A nanobody against a double-stranded RNA-binding domain

The target is the DRBM domain of interferon-inducible double-stranded RNA-dependent protein kinase activator A homolog B, from Xenopus laevis: TPIQLLHEFGTKTGNHPVYTLEKAEGQAHNPSFTFRLVIGDITSLGEGPSKKTPKQKAAEFALNILRG

The starting binder is a 124-residue nanobody (VHH): EVQLVESGGGVVQPGRSLRLSCAASGFTISYYPMHWVRQAPGKGLEWIGNIAPLGPTNYNPSLKSLVTISRDDSTNTLYLQMNSLRAEDTAIYYCARLKYGVIPHGGTLSGGYWGKGTLVTVSS

Modelled complex:
């Protein structure tokens, strides 16, 4: 997964991914979570209805930059 | 302290090849996407290409047949090979370690660390 691959990249390079909950809003039946990811020089945001989906989206963006 | 120092510029004849170097210090070059960018006299910045830590090189489509980007991890140095040089390739050439923005796709390339550039003049 992108999250696991970024973890492995951090172990190898010292540039560890850091995920921060940026925003949690909406109602209990329709929540919206936004996570910020920082890894090296890359900052990305992911948004989704659970805490897992935003992290996955943010990780995919960063991984695409690192893979070229 | 992060530093990037370009070298290898000079005056060359059209049709010749030239290799530029970018010596990096203060960081491990292979851990970051690294870019070459140029600026022709009176013009804006033109992205040439990059080399990604986990993947291949990427090039400006208009230049991809003329340039090759590589890196030597043992010397912490980035290279730009340019072939079949033309007068329009006259420019200051920069290497850069760029930051990527906050938007998940289409992030903004802004800020970062830049060298002072090396001038390439292609004269006929």
């Amino acid at each position: 997964t992108p999250i696991q691959l970024l973890h492995e990249f951090g172990t190898k390079t010292g540039n560890h991914p850091v995920y921060t909950l940026e925003k949690a809003e909406g109602q209990a039946h329709n929540p919206s979570f936004t996570f910020r990811l920082v890894i090296g020089d890359i900052t990305s945001l992911g948004e989704g209805p659970s805490k897992k989906t935003p992290k996955q989206k943010a990780a995919e963006f960063a991984l695409n930059i690192l893979r070229g | 302290e992060v530093q990037l120092v370009e070298s290898g510029g000079g005056v060359v004849q059209p049709g010749r090849s030239l290799r530029l170097s970018c010596a990096a210090s203060g960081f491990t070059i292979s851990y970051y996407p690294m870019h070459w960018v140029r600026q022709a006299p009176g013009k804006g910045l033109e992205w040439i290409g990059n080399i990604a830590p986990l993947g291949p090189t990427n090039y400006n489509p208009s230049l991809k047949s003329l340039v090759t980007i590589s890196r030597d991890d043992s010397t912490n140095t980035l290279y730009l090979q340019m072939n079949s040089l033309r007068a329009e390739d006259t420019a200051i050439y920069y290497c850069a370690r760029l930051k990527y923005g906050v938007i998940p796709h289409g992030g903004t390339l802004s800020g970062g660390y830049w060298g002072k550039g090396t001038l390439v003049t292609v004269s006929s």

The site on the target has two parts. One is helical and includes Phe9, Thr13, Phe61, Ile65, Leu66 and Arg67. The other is a strand carrying Ile42, Thr43 and Leu45, with the acidic Asp41 in the loop just before it. Numbering runs sequentially along each chain and follows no antibody scheme.

All three binding loops of the starting nanobody reach this site. In CDR1, Tyr31 rests on the target's Thr13 and Tyr32 on its Asp41. In CDR2, Pro53 and Leu54 cover the target's Phe9 and Leu66. In CDR3, Arg97 forms a salt bridge with the target's Asp41, while Tyr100 and Val102 lie along the strand.

Each variant is compared with the working design, the best one so far. Every structure and binding effect described here is computed, and none is measured.

1. What happens when Y32D, P53F and R97K alter all three loops at once? Prediction: computed binding goes down sharply. In the starting binder, Tyr32 and Arg97 both meet the target's Asp41, and Pro53 sits against its Phe9 and Leu66. The variant cannot be placed reliably, so its contacts are unknown. An aspartate may repel Asp41, and a phenylalanine may crowd the space that proline fills, but no single change can be blamed.

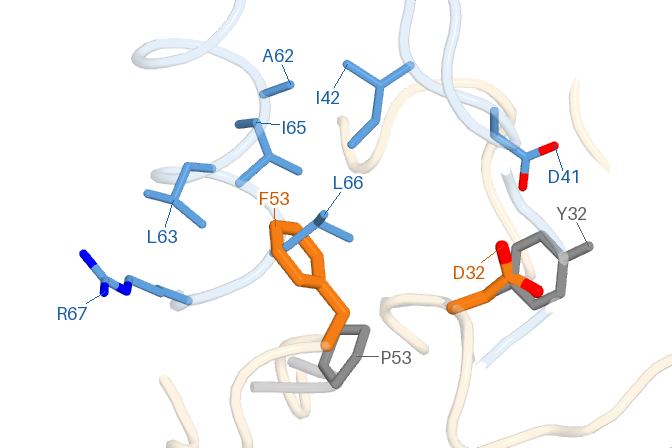
P53F and Y32D, overlaid on the earlier design's pose, with old side chains in gray, new ones in orange and target residues, including Asp41 and Leu66, in blue. Here and below, any dashes link polar atoms that lie close in one sampled model; the text counts only contacts that most of the models share.

2. How does G55V, in CDR2, fare? Prediction: affinity is predicted to be much lower. The binder's Gly55 only grazes the target's Leu66 and Arg67, and the valine version has no dependable binding geometry. With so little direct contact at stake, loop shape is a plausible cause. Glycine allows backbone angles that a branched residue resists, which may matter next to the binder's rigid Pro56.

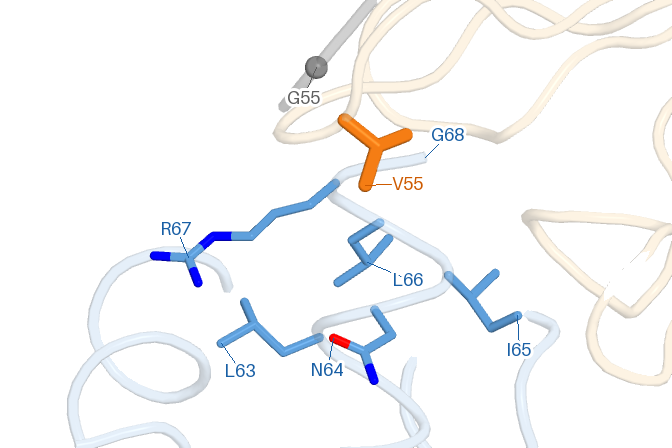
G55V, superimposed on the earlier pose, near target residues Leu66, Arg67 and Gly68.

3. What do two tryptophans, Y31W and Y100W, do together with P104A? Prediction: a large drop in computed binding. The binder's Tyr100 makes backbone hydrogen bonds to the target's Asp41 and Thr43 and leans on its Ile42 and Ile65. Tyr31 meets target Thr13, while Pro104 just brushes target Phe61. The bigger rings may fit poorly, though the variant's placement is too uncertain to show this or to separate the changes.

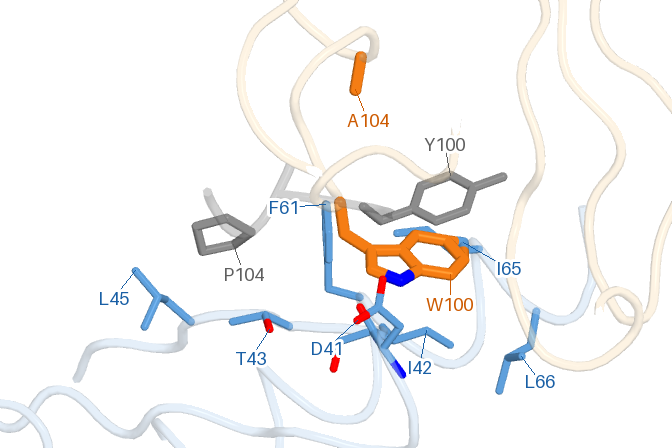
Y100W and P104A with target residues Asp41, Ile42, Thr43, Phe61 and Ile65.

4. What about an aromatic ring in CDR2, with G55F? Prediction: computed binding goes down, though less steeply than with valine. Glycine's light touch on the target's Leu66 and Arg67 gives way to an unresolved interface. Two differently shaped side chains now lower predicted affinity here, suggesting that CDR2 in its present form has trouble accommodating them.

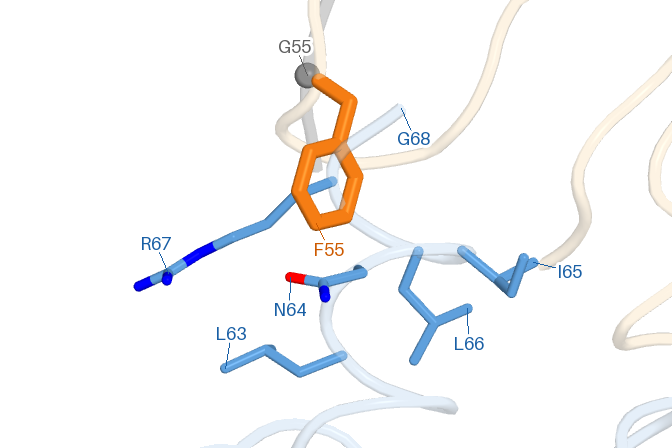
G55F, laid onto the earlier pose, beside the target's Leu63 through Gly68.

5. Where does the combination of Y32D, L54Y and L98W land? Prediction: far below the working design in predicted affinity. The binder's Leu54 nestles against the target's Phe9, Leu66 and Arg67 and shares a backbone hydrogen bond with Leu66. Tyr32 contacts target Asp41, which Leu98 scarcely reaches. No clear complex emerges for the variant. Like charges near Asp41 are again a possible problem, as is the added bulk at either leucine.

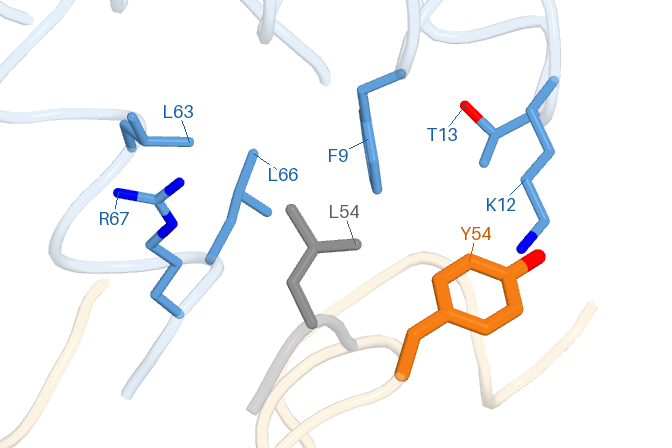
L54Y, overlaid on the earlier pose, with target residues Phe9, Leu66 and Arg67.

6. What follows from Y31F, which removes only a hydroxyl group? Prediction: affinity is expected to be lower. Phenylalanine keeps the ring that the binder's Tyr31 sets against target Thr13, yet the variant cannot be positioned with confidence. The hydroxyl may suit this fairly polar edge of the site, but no specific hydrogen bond accounts for the loss.

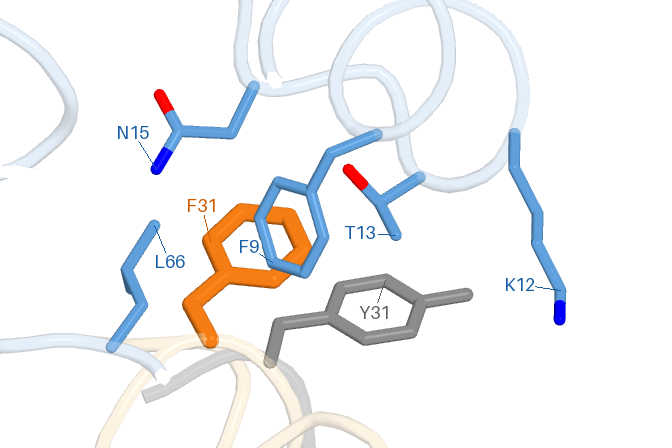
Y31F near the target's Lys12, Thr13 and Asn15.

7. How do Y32N, P53F and G101H work as a set? Prediction: computed binding falls. Beforehand, the binder's Tyr32 lies on target Asp41, Pro53 on target Phe9 and Leu66, and Gly101 skims target Thr43 and Phe61. The new contacts are uncertain. Asparagine is neutral, so repulsion from Asp41 cannot explain this result. Losing the tyrosine ring, replacing the proline or adding histidine could each contribute.

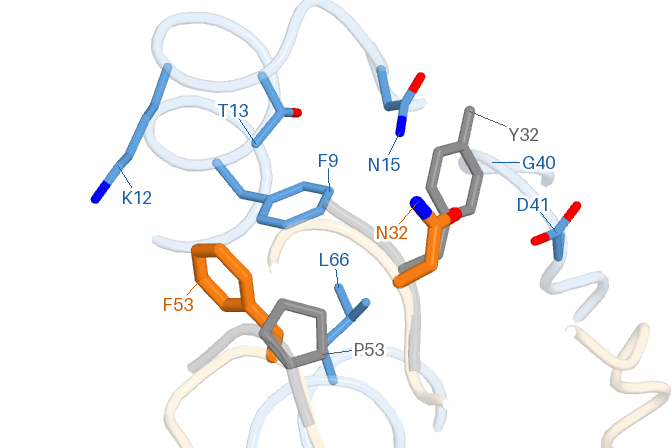
P53F and Y32N with target residues Phe9, Asn15, Asp41 and Leu66.

8. What is the effect of Y31V, A52D and G107A? Prediction: much lower predicted affinity. The binder's Tyr31 gives up the ring that meets target Thr13. Ala52 sits at the fringe of the target's Ile65 through Gly68, and Gly107 has no lasting contact. Without a trustworthy model of this complex, one can only suspect that the lost ring, or a charge beside those hydrophobic helix residues, is costly.

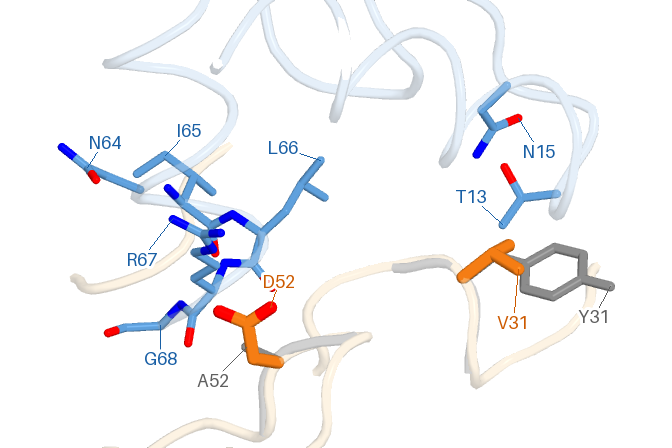
A52D and Y31V, superimposed on the earlier pose, with target residues Thr13, Leu66 and Arg67.

9. What does a small polar residue do in CDR1, with Y31T? Prediction: computed binding goes down, and the starting sequence remains the working design. Threonine has a hydroxyl but lacks the reach that brings the binder's Tyr31 onto target Thr13, and its own contacts are unresolved. Together with Y31F, this suggests that the position benefits from having both ring and hydroxyl.

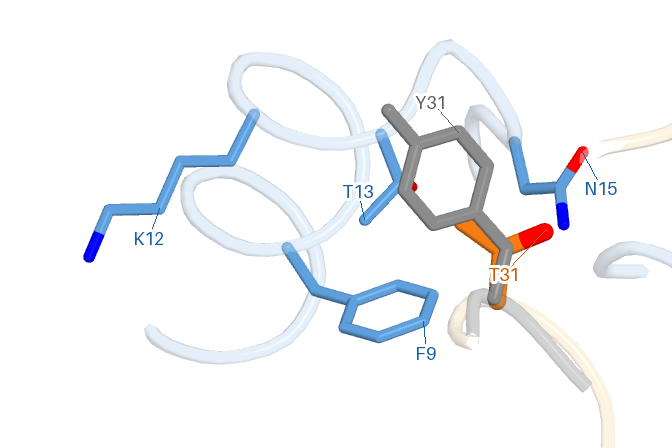
Y31T beside the target's Phe9, Lys12, Thr13 and Asn15.

10. What comes of trading proline for glycine in CDR2, with P56G? Prediction: computed binding goes up by a large margin, and this becomes the working design. The binder's Pro56 hardly touches target Arg67, whereas Gly56 forms a backbone hydrogen bond with it. Glycine has the amide hydrogen that proline lacks and much more freedom to turn, and either could allow that bond. Elsewhere, the binder's Tyr32, Pro33 and Ala52 gain contact with the target's Asn15, Ile42 and Leu66, respectively, while Leu54 loses its contact with target Phe9.

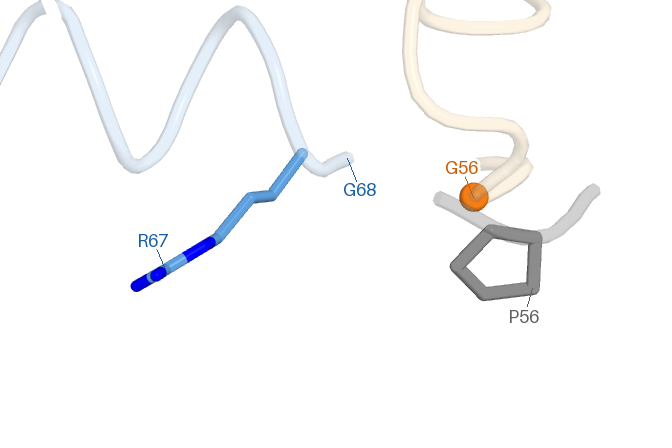
P56G with target residues Arg67 and Gly68.

11. How does CDR3 respond to I103T? Prediction: the modelled affinity is higher, so the change is carried forward. The binder's Ile103 has no steady partner, but Thr103 settles against target Leu45. Its neighbour Val102 gains a backbone hydrogen bond to Leu45, and Pro104 now presses on the target's Glu47 and Phe61. The smaller residue seems to let the loop lie closer along the strand. Some packing is lost, between binder Pro33 and target Ile42 and between binder Arg97 and target Asp41, although the salt bridge remains.

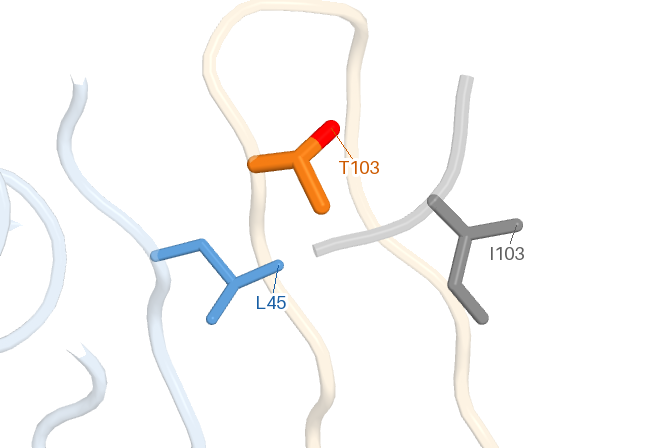
I103T beside target Leu45, with the old binder laid onto the new pose.

12. What does one extra carbon do in V102I? Prediction: computed binding is essentially unchanged, and valine stays. Both binder residues make backbone hydrogen bonds to the target's Thr43 and Leu45 and touch its Phe61. Isoleucine also reaches target Ser44 and Ile65 without evident benefit, so the backbone pairing may be what counts most here.

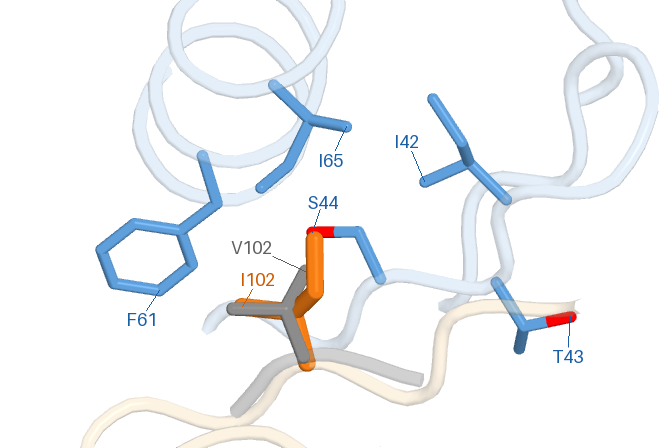
V102I among the target's Thr43, Ser44, Phe61 and Ile65.

13. What happens with G56N, G101L and H105G together? Prediction: about the same predicted affinity, so none is adopted here. The binder's Asn56 still hydrogen-bonds to the backbone of target Arg67 and also touches Gly68. Leu101 rests on target Thr43, which glycine only skimmed, and binder position 105 makes no steady contact either way. Meanwhile, Tyr32 loses its packing against target Asn15. Small gains and losses may cancel.

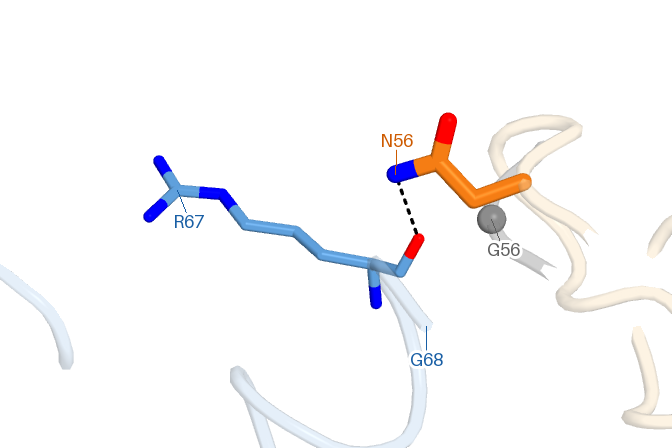
G56N next to the target's Arg67 and Gly68.

14. What about replacing the remaining CDR2 proline, with P53V? Prediction: computed binding drops steeply. The binder's Val53 keeps the contacts with target Phe9 and Leu66 and even adds a backbone hydrogen bond to Leu66. The losses appear further along the loop, where Leu54 no longer packs against target Leu66 and Gly56 loses its bond to target Arg67. Proline probably holds CDR2 in a shape that positions these neighbours, and the working design keeps it.

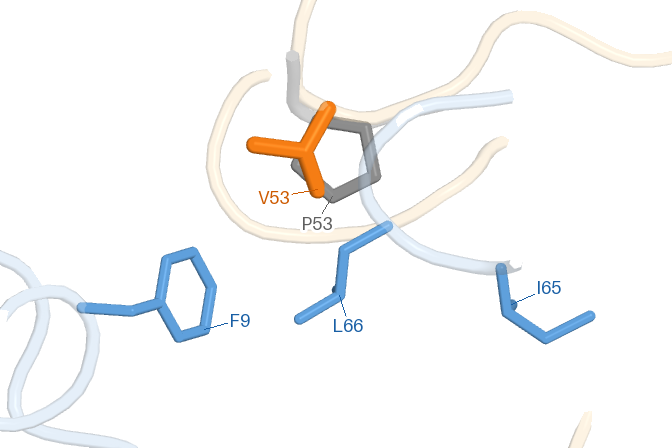
P53V with target residues Phe9, Ile65 and Leu66.

15. How do three CDR3 changes, R97K, Y100I and G101L, perform together? Prediction: predicted affinity is higher, and all three enter the working design. The binder's Lys97 preserves the salt bridge to target Asp41 and also packs against it. Ile100 retains the backbone bonds to target Asp41 and Thr43 but gives up tyrosine's contacts with Ile42 and Ile65. Leu101 lies on target Thr43, and the binder's Pro33 returns to target Ile42. The loop may fit the strand better overall, but the credit belongs to the set.

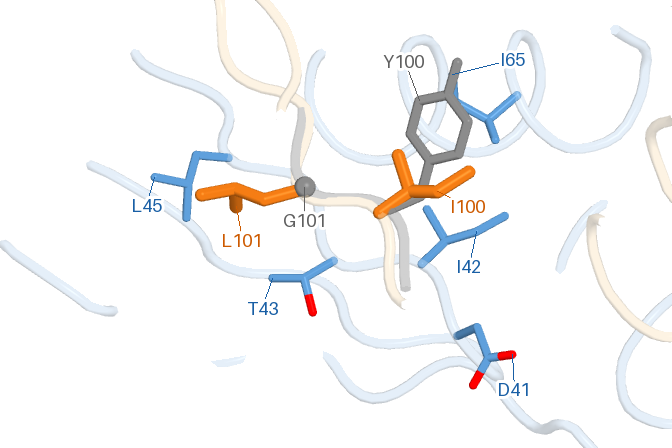
Y100I and G101L with the target's Asp41, Ile42, Thr43 and Ile65.

16. What does L54F do at the helical patch? Prediction: no appreciable shift in computed binding, so leucine is retained. Like leucine, the binder's Phe54 contacts target Leu66 and Arg67 and makes the backbone bond to Leu66. It also reaches target Phe9. The binder's Pro53 already touches that ring, which may be why the extra contact adds little.

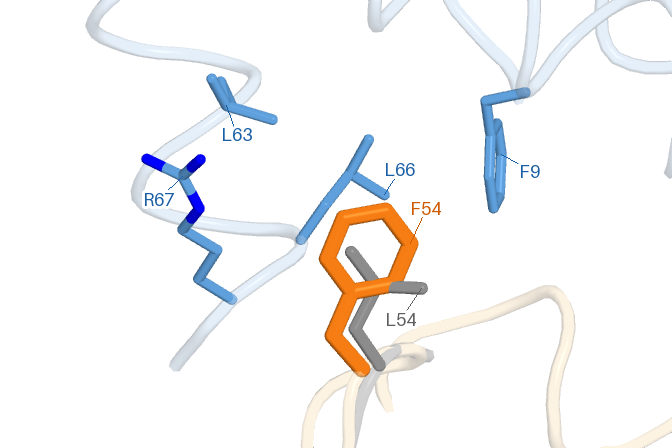
L54F near target residues Phe9, Leu66 and Arg67.

17. What results from A52P, L101F and P104N? Prediction: modelled affinity holds roughly level, and the working design stays as it is. The binder's Pro52 extends alanine's contact with target Arg67 to Leu66 and Gly68. Phe101 remains on target Thr43, and Asn104 keeps target Phe61 but loses Glu47. The binder's Leu54, Asn58 and Ile100 pick up the target's Phe9, Gly68 and Ile65, respectively. These gains may be offset as binder Pro33 leaves target Ile42 and Gly56 loses its bond to target Arg67.

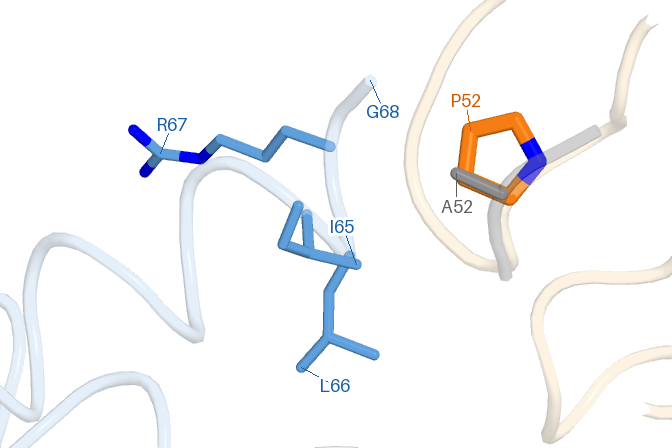
A52P beside the target's Ile65 through Gly68.

18. How does G55L fare in the current CDR2? Prediction: computed binding stays about the same, and the change is not kept. Leucine, like glycine, makes only glancing contact with target Arg67. Valine and phenylalanine lowered predicted affinity here, but in the starting design. Gly56 may have made the binder's loop more forgiving, although side chain and background both differ, so the cause remains open.

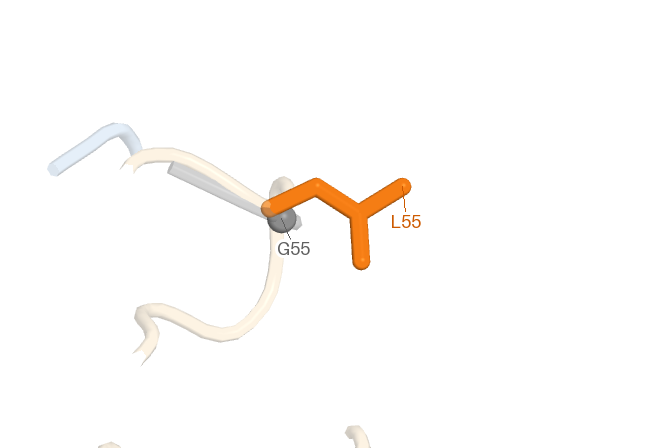
G55L, with no target residue close enough to be drawn.

The best design overall carries P56G, R97K, Y100I, G101L and I103T. Its predicted affinity is far higher than that of the start, and its interface is modelled with confidence.

Its sequence is: EVQLVESGGGVVQPGRSLRLSCAASGFTISYYPMHWVRQAPGKGLEWIGNIAPLGGTNYNPSLKSLVTISRDDSTNTLYLQMNSLRAEDTAIYYCAKLKILVTPHGGTLSGGYWGKGTLVTVSS

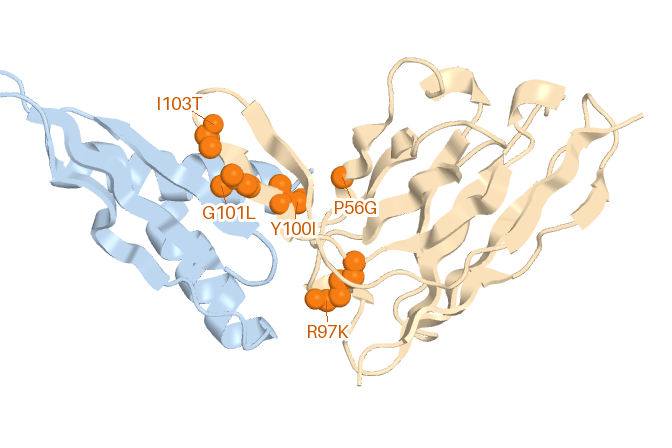
The whole final complex, with the target in pale blue, the binder in pale orange and side chains that differ from the start as orange spheres.

What does this target want from a binder? Along its strand, the predictions favor a CDR3 that pairs backbone to backbone, with binder positions 100 and 102 bonding to the target's Asp41, Thr43 and Leu45. Branched hydrophobic residues suit these positions: isoleucine at 100, in company with Lys97 and Leu101, and valine or isoleucine at 102. A positive side chain at 97 complements target Asp41, threonine is preferred to isoleucine at 103, and Pro104 extends the interface to target Glu47 and Phe61.

At the helices, the predictions favor a CDR2 that is rigid at Pro53, has leucine or phenylalanine at 54 over target Leu66, and can hydrogen-bond from position 56 to the backbone of target Arg67, as glycine does. In CDR1, they favor Tyr31 against target Thr13, with Tyr32 kept beside target Asn15 and Asp41.

The predictions argue against proline at binder position 56 and against replacing Pro53 or Tyr31. Acidic residues at 32 or 52 look risky, though they appear only in combinations, and glycine is the safest choice at 55. Extra side-chain contact alone often leaves computed binding flat, so each change is best judged by what happens to the whole loop and its backbone hydrogen bonds.